# Side-chain changes in a nanobody designed against a Bacillota cytoplasmic protein

The target was a cytoplasmic protein from Bacillota, or possibly one domain of it.

Target sequence: MEKDTLTLLPNGSVIRLKEGTKKLVIYGRKQMLMTEPPRQFDYIGCLYPEGYINPDYTYVFNHEDIEEIIFRGYVDEEEEAFAGNLNE

Starting nanobody, numbered sequentially rather than by an antibody scheme: QVQLQESGGGLVQAGGSLRLSCAASGRTIRFMNLGWYRQAPGKERELVATISPMGYTKYADSVRGRFTIARDNAKNTVYLQMNSLNPEDTAVYYCNARDYLYRNGPDEDYWGQGTQVTVSS

Structure prediction before any mutation:
């Protein structure tokens, strides 16, 4: 199996999607939705600047859906280690 | 920019089932909150069911356990499966889409023209 080596944005990143202007804050990576069949997405985000409100205002998307990276979140050794595990 | 077209309404006997469809055009529904509302003659339009972009659903108490909302983003369509229908379900059913992420348009709250559901005794 060939590994995917794409580096995902860290939590706390602020982005805008290709078909929208509302900013989102990323708060999770490699999210699995238990749909039929189950689907995995690169990110889950909530509204910026509101933060998490309730499930109606949460969004899953992939890196290719991002139009603009406005702010790249905090990265330290913990994030680097965690992100390395996500690519497995 | 978003147009919604309902279908699947009609006349059905009490206890029967119908499946409503709402096809969207213009933009993908992927990031929209979708819903079904209904309005009987002389009454206010009322919520029937909603489904979020993540798939979380909400139902009016009067339909819980009998109706199921579902979305199919690949077909740009939202559905309402209506089971165990009774005459009180008689109404025009409207599809609704709300896009909190889209940049412009003075109205980000889109409605279909409605489909009649009539439940006979």
């Amino acid at each position: 199996m060939e590994k995917d080596t794409l580096t995902l944005l860290p939590n706390g990143s602020v982005i805008r999607l290709k078909e929208g202007t509302k900013k989102l804050v990323i708060y999770g990576r490699k999210q699995m939705l238990m749909t039929e069949p189950p689907r995995q997405f690169d990110y889950i985000g909530c509204l910026y600047p509101e933060g998490y409100i309730n499930p109606d205002y949460t969004y899953v998307f992939n890196h290719e859906d991002i139009e603009e990276i406005i702010f790249r979140g905090y990265v330290d050794e913990e994030e680097e280690a965690f992100a390395g595990n996500l690519n497995e | 920019q978003v147009q919604l077209q309902e279908s699947g309404g009609g006349l059905v006997q009490a206890g029967g089932s119908l499946r409503l469809s709402c096809a969207a055009s213009g933009r993908t529904i992927r990031f929209m909150n979708l819903g079904w509302y209904r309005q009987a003659p002389g009454k206010e339009r009322e919520l029937v069911a909603t489904i979020s972009p993540m798939g979380y659903t909400k139902y009016a108490d009067s339909v819980r356990g009998r109706f199921t909302i579902a979305r199919d983003n690949a077909k740009n369509t939202v559905y309402l499966q209506m089971n165990s229908l009774n005459p009180e379900d008689t109404a025009v059913y409207y599809c609704n889409a709300r896009d909190y992420l889209y940049r412009n348009g003075p109205d980000e709250d889109y409605w279909g023209q409605g489909t009649q559901v009539t439940v006979s005794s």

All structures and binding effects described here, however plausible, were computed rather than measured.

## P53->G and Y56->N

With P53->G and Y56->N in CDR2, the binder was predicted to rank below the starting design, which remained the incumbent. Binder P53 had rested against target Y59, whereas glycine made no stable contact. Binder Y56 had covered target P55, which asparagine only grazed. Lost nonpolar contact or a more flexible loop could have been responsible, but the effects of the two changes could not be separated.

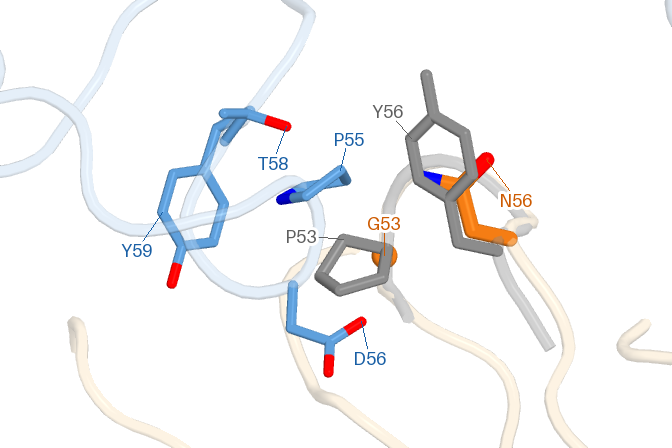
P53->G and Y56->N, with old side chains in gray, new ones in orange, and target P55, D56, T58 and Y59 in blue. Throughout, dashed lines are the polar contacts of just the one model drawn; the text follows the consensus of the predictions, so the two can differ.

## G55->E and Y102->Q

G55->E in CDR2 with Y102->Q in CDR3 was a predicted improvement, and both were carried forward. Binder G55 had lacked a stable contact, while glutamate reached target T35. Binder Y102 had only brushed target E19, G20 and T21, while glutamine hydrogen-bonded to the E19 backbone. Either gain may have outweighed the loss of contact between binder L101 and target L24.

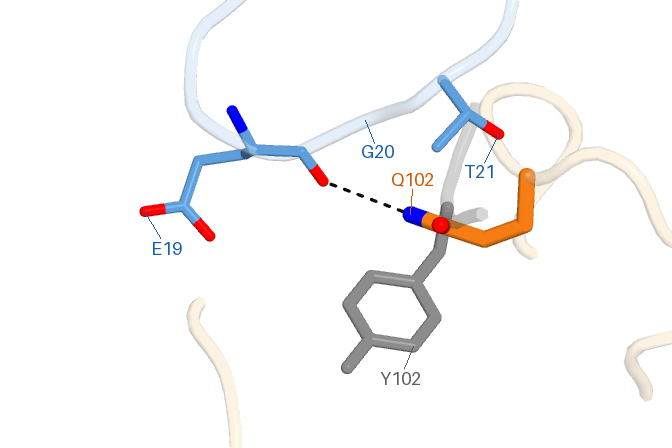
Y102->Q beside target E19, G20 and T21.

## M54->V

M54->V in CDR2 improved predicted binding and joined the incumbent. Methionine had contacted target L33, I44, T58, Y59 and V60. Valine gave up L33 and I44, kept the others and added target P55, while binder S52 gained a hydrogen bond to the P55 backbone. The shorter, beta-branched side chain may have seated the loop more closely along this stretch of the target, with less flexibility to lose on binding.

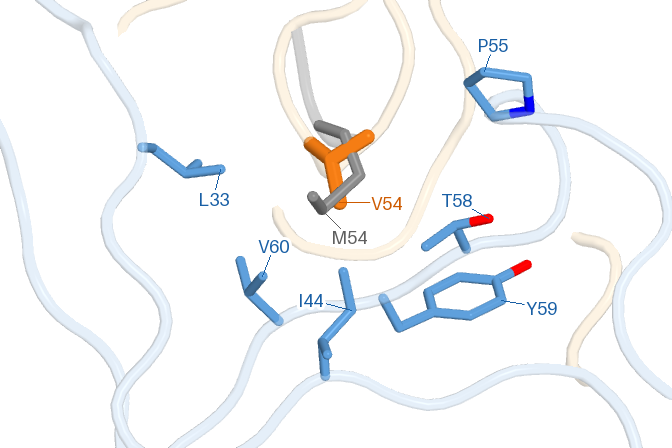
M54->V among target L33, I44, P55, T58, Y59 and V60.

## P53->S

With P53->S in CDR2, the binder was predicted to rank alongside the incumbent, so proline stayed. Serine preserved the contact with target Y59 and added a hydrogen bond to the backbone of target T58, while binder N33 settled against target D56. The new bond may only have repaid the cost of burying a hydroxyl and giving up proline's rigidity.

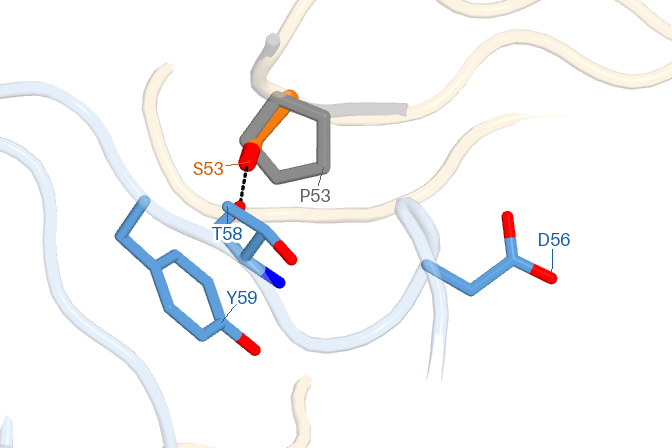
P53->S near target D56, T58 and Y59.

## R103->L

R103->L in CDR3 was computed to be a wash and was not kept. Arginine had only skimmed target T21 and K22. Leucine lay against both, and its backbone formed a hydrogen bond to T21. These added contacts brought no evident benefit, suggesting that a hydrophobic side chain had little to gain beside this polar target loop.

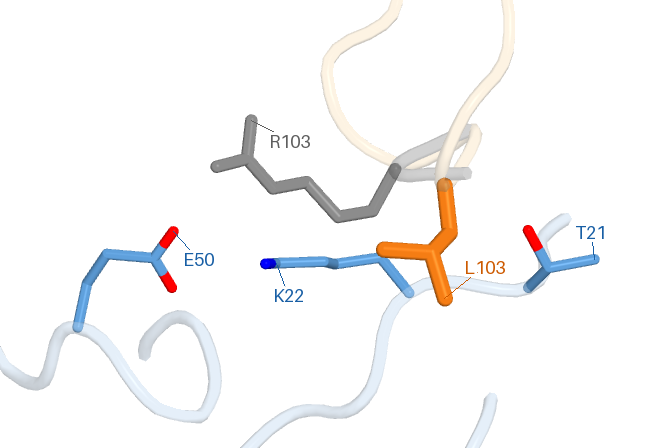
R103->L with target T21, K22 and E50.

## E55->W and R103->N

E55->W in CDR2 and R103->N in CDR3 together strengthened modelled binding, and this design became the incumbent. Binder E55 had touched target T35 and by this stage also formed a salt bridge with target R39. Tryptophan traded that bridge for broad contact with target L33, T35, R39 and F41, a patch whose aliphatic, cationic and aromatic groups could all suit an indole ring.

Binder N103 made a backbone hydrogen bond to target T21, where arginine had made only glancing contact. Leucine had formed that bond without benefit, which hinted at a larger role for tryptophan, but neither change was tested alone.

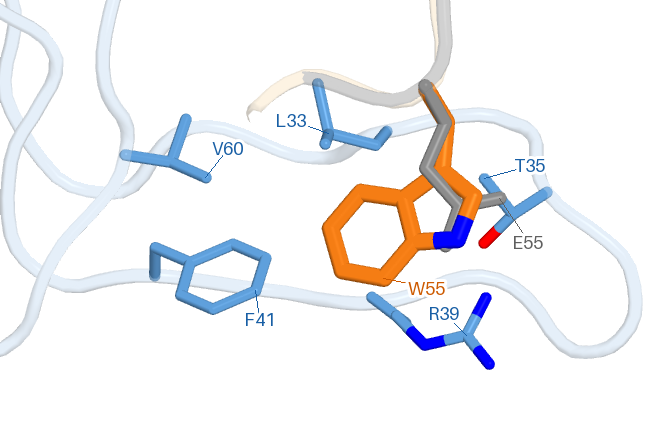
E55->W among target L33, T35, R39, F41 and V60.

## N104->D

With N104->D in CDR3, the design was expected to rank level with the incumbent, and asparagine was retained. Binder N104 had grazed target K22, and aspartate instead grazed target T21. The new negative charge formed no salt bridge with the lysine, consistent with a position at the fringe of the interface.

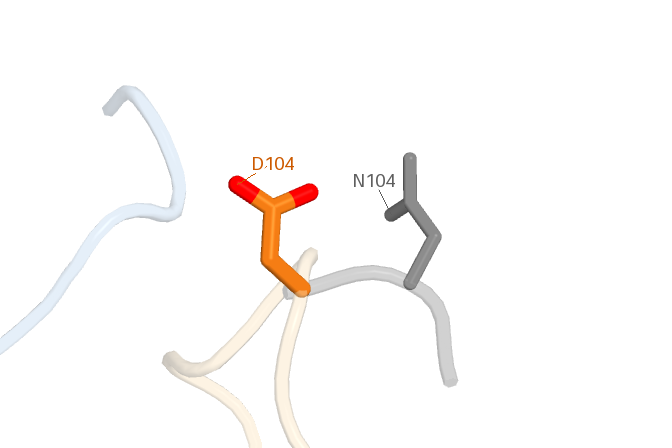
N104->D, with the old binder overlaid on the new pose and no target residue near enough to draw.

## P53->L and Y56->V

P53->L with Y56->V, both in CDR2, was a predicted setback and was dropped. Leucine still met target Y59 and valine still met target P55, but their neighbors fared differently. Binder S52 lost its hydrogen bond to target P55, binder V54 left target Y59, and binder K58 lost its salt bridge with target D56. New contacts of binder N33 with target D56 and binder L101 with target L24 apparently did not compensate. One or both changes may have shifted the seating of CDR2.

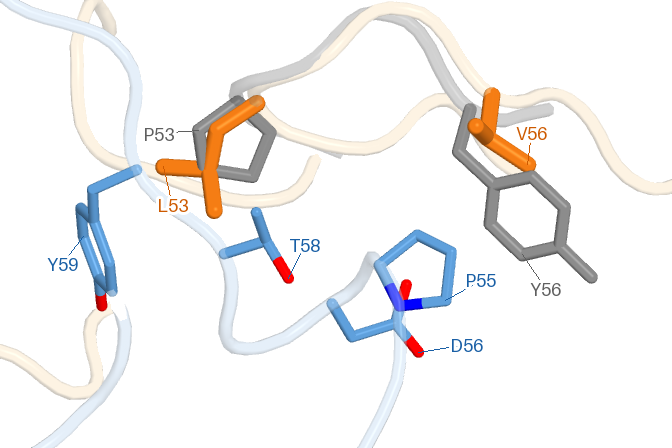
P53->L and Y56->V facing target P55, D56, T58 and Y59.

## R30->K and Y56->D

R30->K in CDR1 and Y56->D in CDR2 made no appreciable difference to predicted binding, and neither was adopted. Lysine preserved arginine's salt bridge with target D65. The new aspartate, like tyrosine, contacted target P55, but it also sat near the like charge of the target's own D56. Binder N33 gained contact with that target aspartate, and binder S52 lost its hydrogen bond. An aromatic ring at binder position 56 thus seemed dispensable, at least in this pairing.

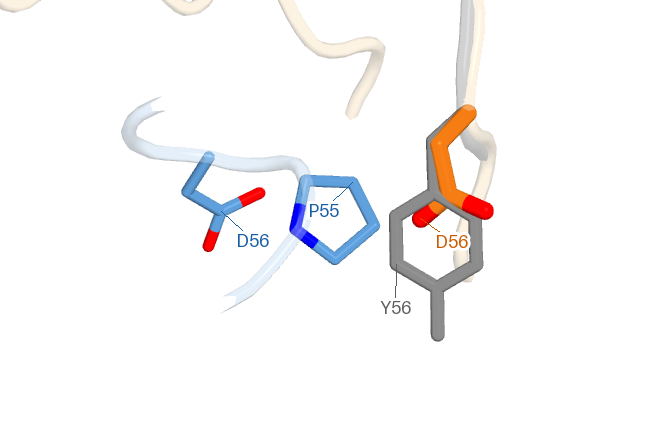
Binder change Y56->D beside target P55 and D56.

## F31->E and L101->Y

With F31->E in CDR1 and L101->Y in CDR3, the binder was predicted to rank far below the incumbent, and both were discarded. Binder F31 had nestled among target L17, E19, Y59, F61 and D65, of which glutamate retained only Y59. Placing a carboxylate in a hydrophobic site flanked by acids was probably costly.

Binder L101 had formed backbone-to-backbone hydrogen bonds with target T21 and K22 and leaned on target K22 and Y59, whereas tyrosine held no stable contact. Binder Q102 and N103 also lost their hydrogen bonds, although binder N33 and Y100 gained contact with target D56 and L47, respectively. With both loops disturbed, the decline could not be assigned to either change.

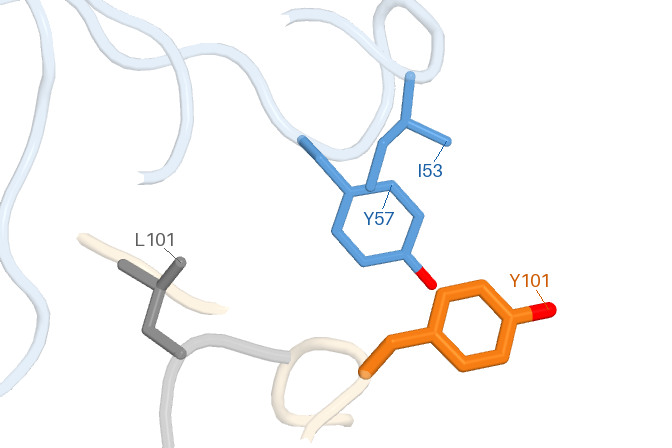
L101->Y with target I53 and Y57, the old binder overlaid on the new pose.

## F31->W

F31->W in CDR1 was a wash in the predictions, and phenylalanine stayed. Tryptophan kept the contacts with target L17, Y59, F61 and D65 and lost the one with target E19. The site appeared to accept a larger aromatic ring without rewarding the extra size.

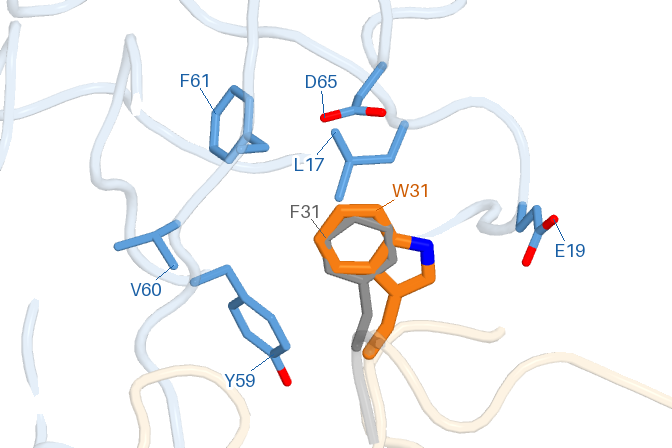
F31->W among target L17, E19, Y59, V60, F61 and D65.

## P53->N

P53->N in CDR2 impaired modelled binding and was not carried forward. Asparagine touched target Y59 as proline had, but binder S52 lost its hydrogen bond to target P55. That bond had also disappeared with R30->K and Y56->D at no net cost, so the contacts did not fully explain the result. Unlike serine, the larger asparagine gained no hydrogen bond to the target, and may have been a poorer fit for a confined position.

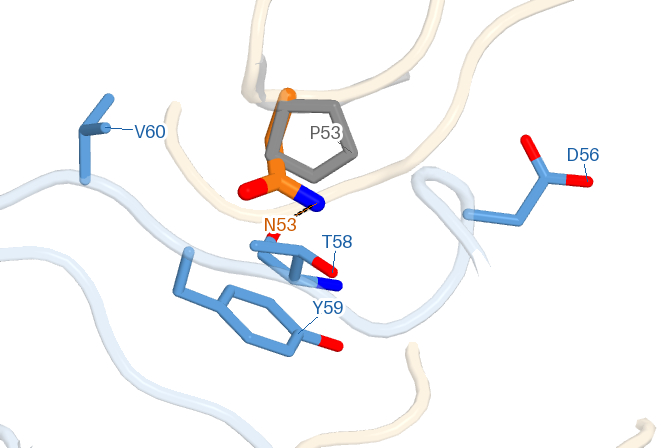
P53->N near target D56, T58, Y59 and V60.

## Q102->R

With Q102->R in CDR3, the design was computed to rank about even with the incumbent, which kept glutamine. Both side chains hydrogen-bonded to the backbone of target E19. Either donor seemed adequate, and arginine's charge produced no salt bridge with the glutamate side chain.

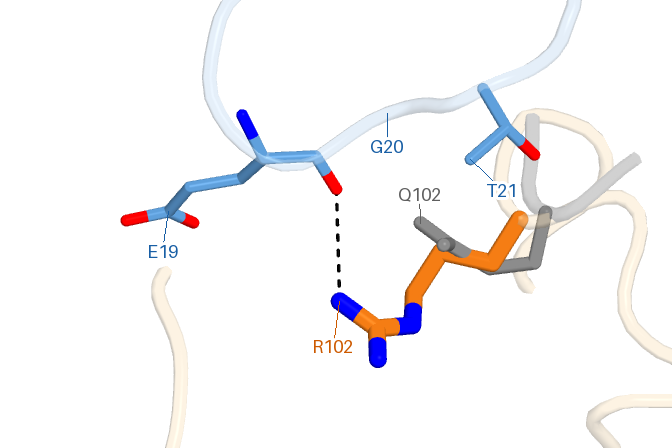
Q102->R beside target E19, G20 and T21.

## V54->I and N104->D

V54->I in CDR2 with N104->D in CDR3 was predicted to be neutral, and the incumbent stood. Isoleucine met target P55, T58, Y59 and V60 just as valine had, although binder S52 lost its hydrogen bond. Binder D104 gave up asparagine's faint contact with target K22 and found no lasting replacement. Position 54 apparently accommodated either beta-branched hydrophobic residue.

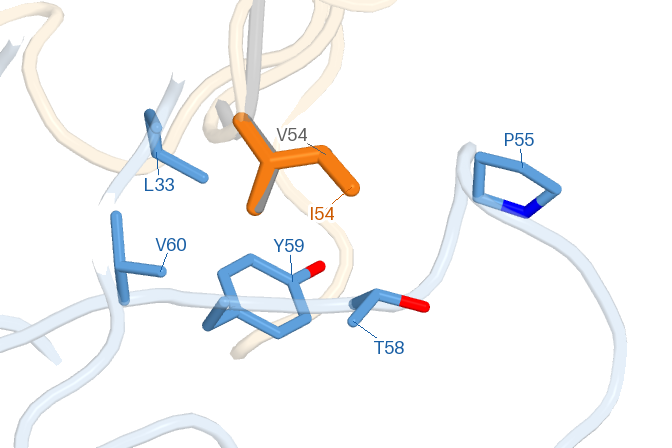
V54->I with target L33, P55, T58, Y59 and V60.

## L101->P and N104->Y

L101->P and N104->Y in CDR3 left expected binding about the same and were not adopted. Proline, which has no backbone NH, kept contact with target K22 but lost leucine's backbone hydrogen bonds and its contact with target Y59. Binder Y104 made no stable contact, and binder Q102 lost its bond to target E19.

Meanwhile, binder Y100 moved from target Y57 to L17, binder R27 formed a salt bridge with target E19, and binder N33 gained contact with target D56. These gains may have offset the losses, suggesting that the backbone pairing of CDR3 was replaceable.

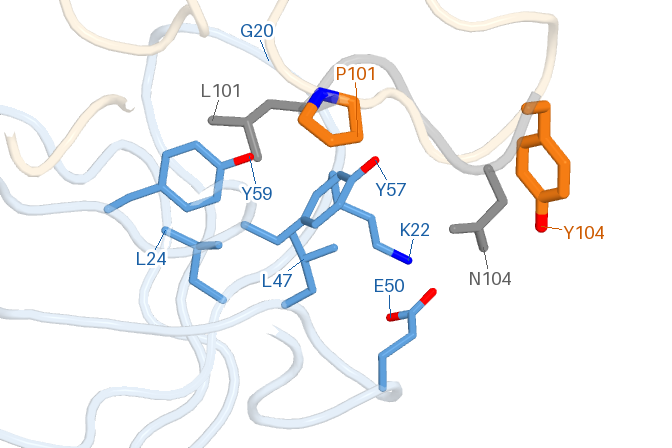
L101->P and N104->Y with target G20, K22, L24, L47, E50, Y57 and Y59.

## N103->H

With N103->H in CDR3, the binder was predicted to rank alongside the incumbent, and asparagine remained. Histidine kept the hydrogen bond to target T21. That bond came from the binder's backbone, which probably explained why the side chain could be exchanged with little effect.

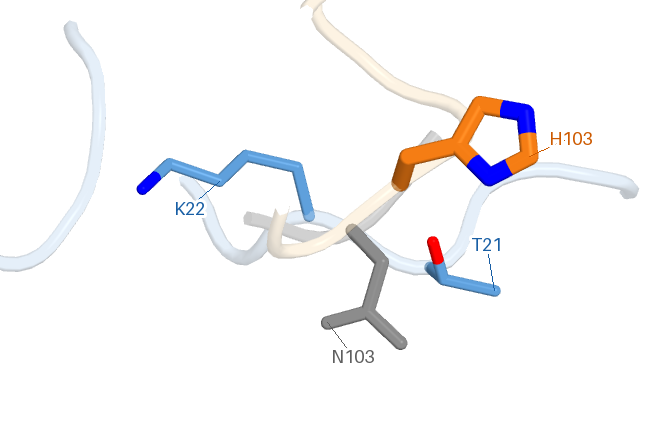
N103->H next to target T21 and K22.

## F31->L and L101->I

F31->L in CDR1 with L101->I in CDR3 was a computed setback, leaving the incumbent in place. Binder L31 still reached target L17 and E19 but lost phenylalanine's contacts with target Y59, F61 and D65. Binder I101 preserved leucine's backbone bonds and side-chain contacts and added target L24. The contacts therefore pointed to the missing ring at position 31, although that change was not isolated.

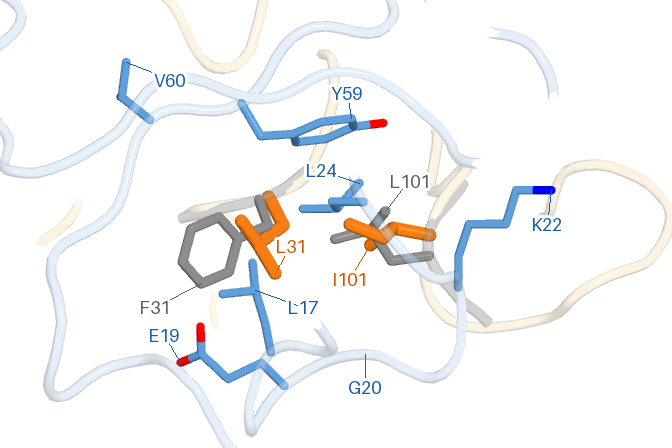
F31->L and L101->I with target L17, E19, G20, K22, L24, Y59 and V60.

## M54->V, G55->W, Y102->Q and R103->N combined

The best design overall carried M54->V, G55->W (by way of glutamate), Y102->Q and R103->N. It was predicted to bind far better than the starting nanobody, and its interface was modelled with confidence.

Final sequence: QVQLQESGGGLVQAGGSLRLSCAASGRTIRFMNLGWYRQAPGKERELVATISPVWYTKYADSVRGRFTIARDNAKNTVYLQMNSLNPEDTAVYYCNARDYLQNNGPDEDYWGQGTQVTVSS

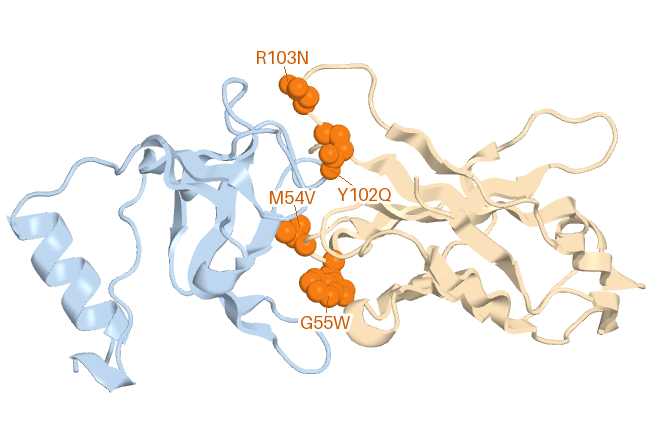
The whole final complex, with the target in pale blue, the binder in pale orange and side chains that differ from the start as orange spheres.

## What the predictions favored

In CDR1, the predictions favored an aromatic residue, F or W, at binder position 31 against target L17, Y59 and F61. Either R or K at binder position 30 supplied a salt bridge to target D65.

In CDR2, they favored compact P or S at position 53 against target Y59, and V or I at position 54 along target P55 and T58 to V60. The best design placed W55 across target L33, T35, R39 and F41, and retained the bonds from binder N33 and K58 to target D56. Binder position 56 covered target P55 but did not appear to require tyrosine.

In CDR3, the best design engaged the target loop from E19 to K22 largely through backbone hydrogen bonds at binder L101 and N103, with a side-chain donor at position 102. Q or R served at 102 and N or H at 103, while position 104 offered little.

The predictions disfavored asparagine at binder position 53, as well as P53->G with Y56->N and P53->L with Y56->V. They also disfavored both designs that removed the aromatic ring at position 31 while changing L101, above all F31->E with L101->Y.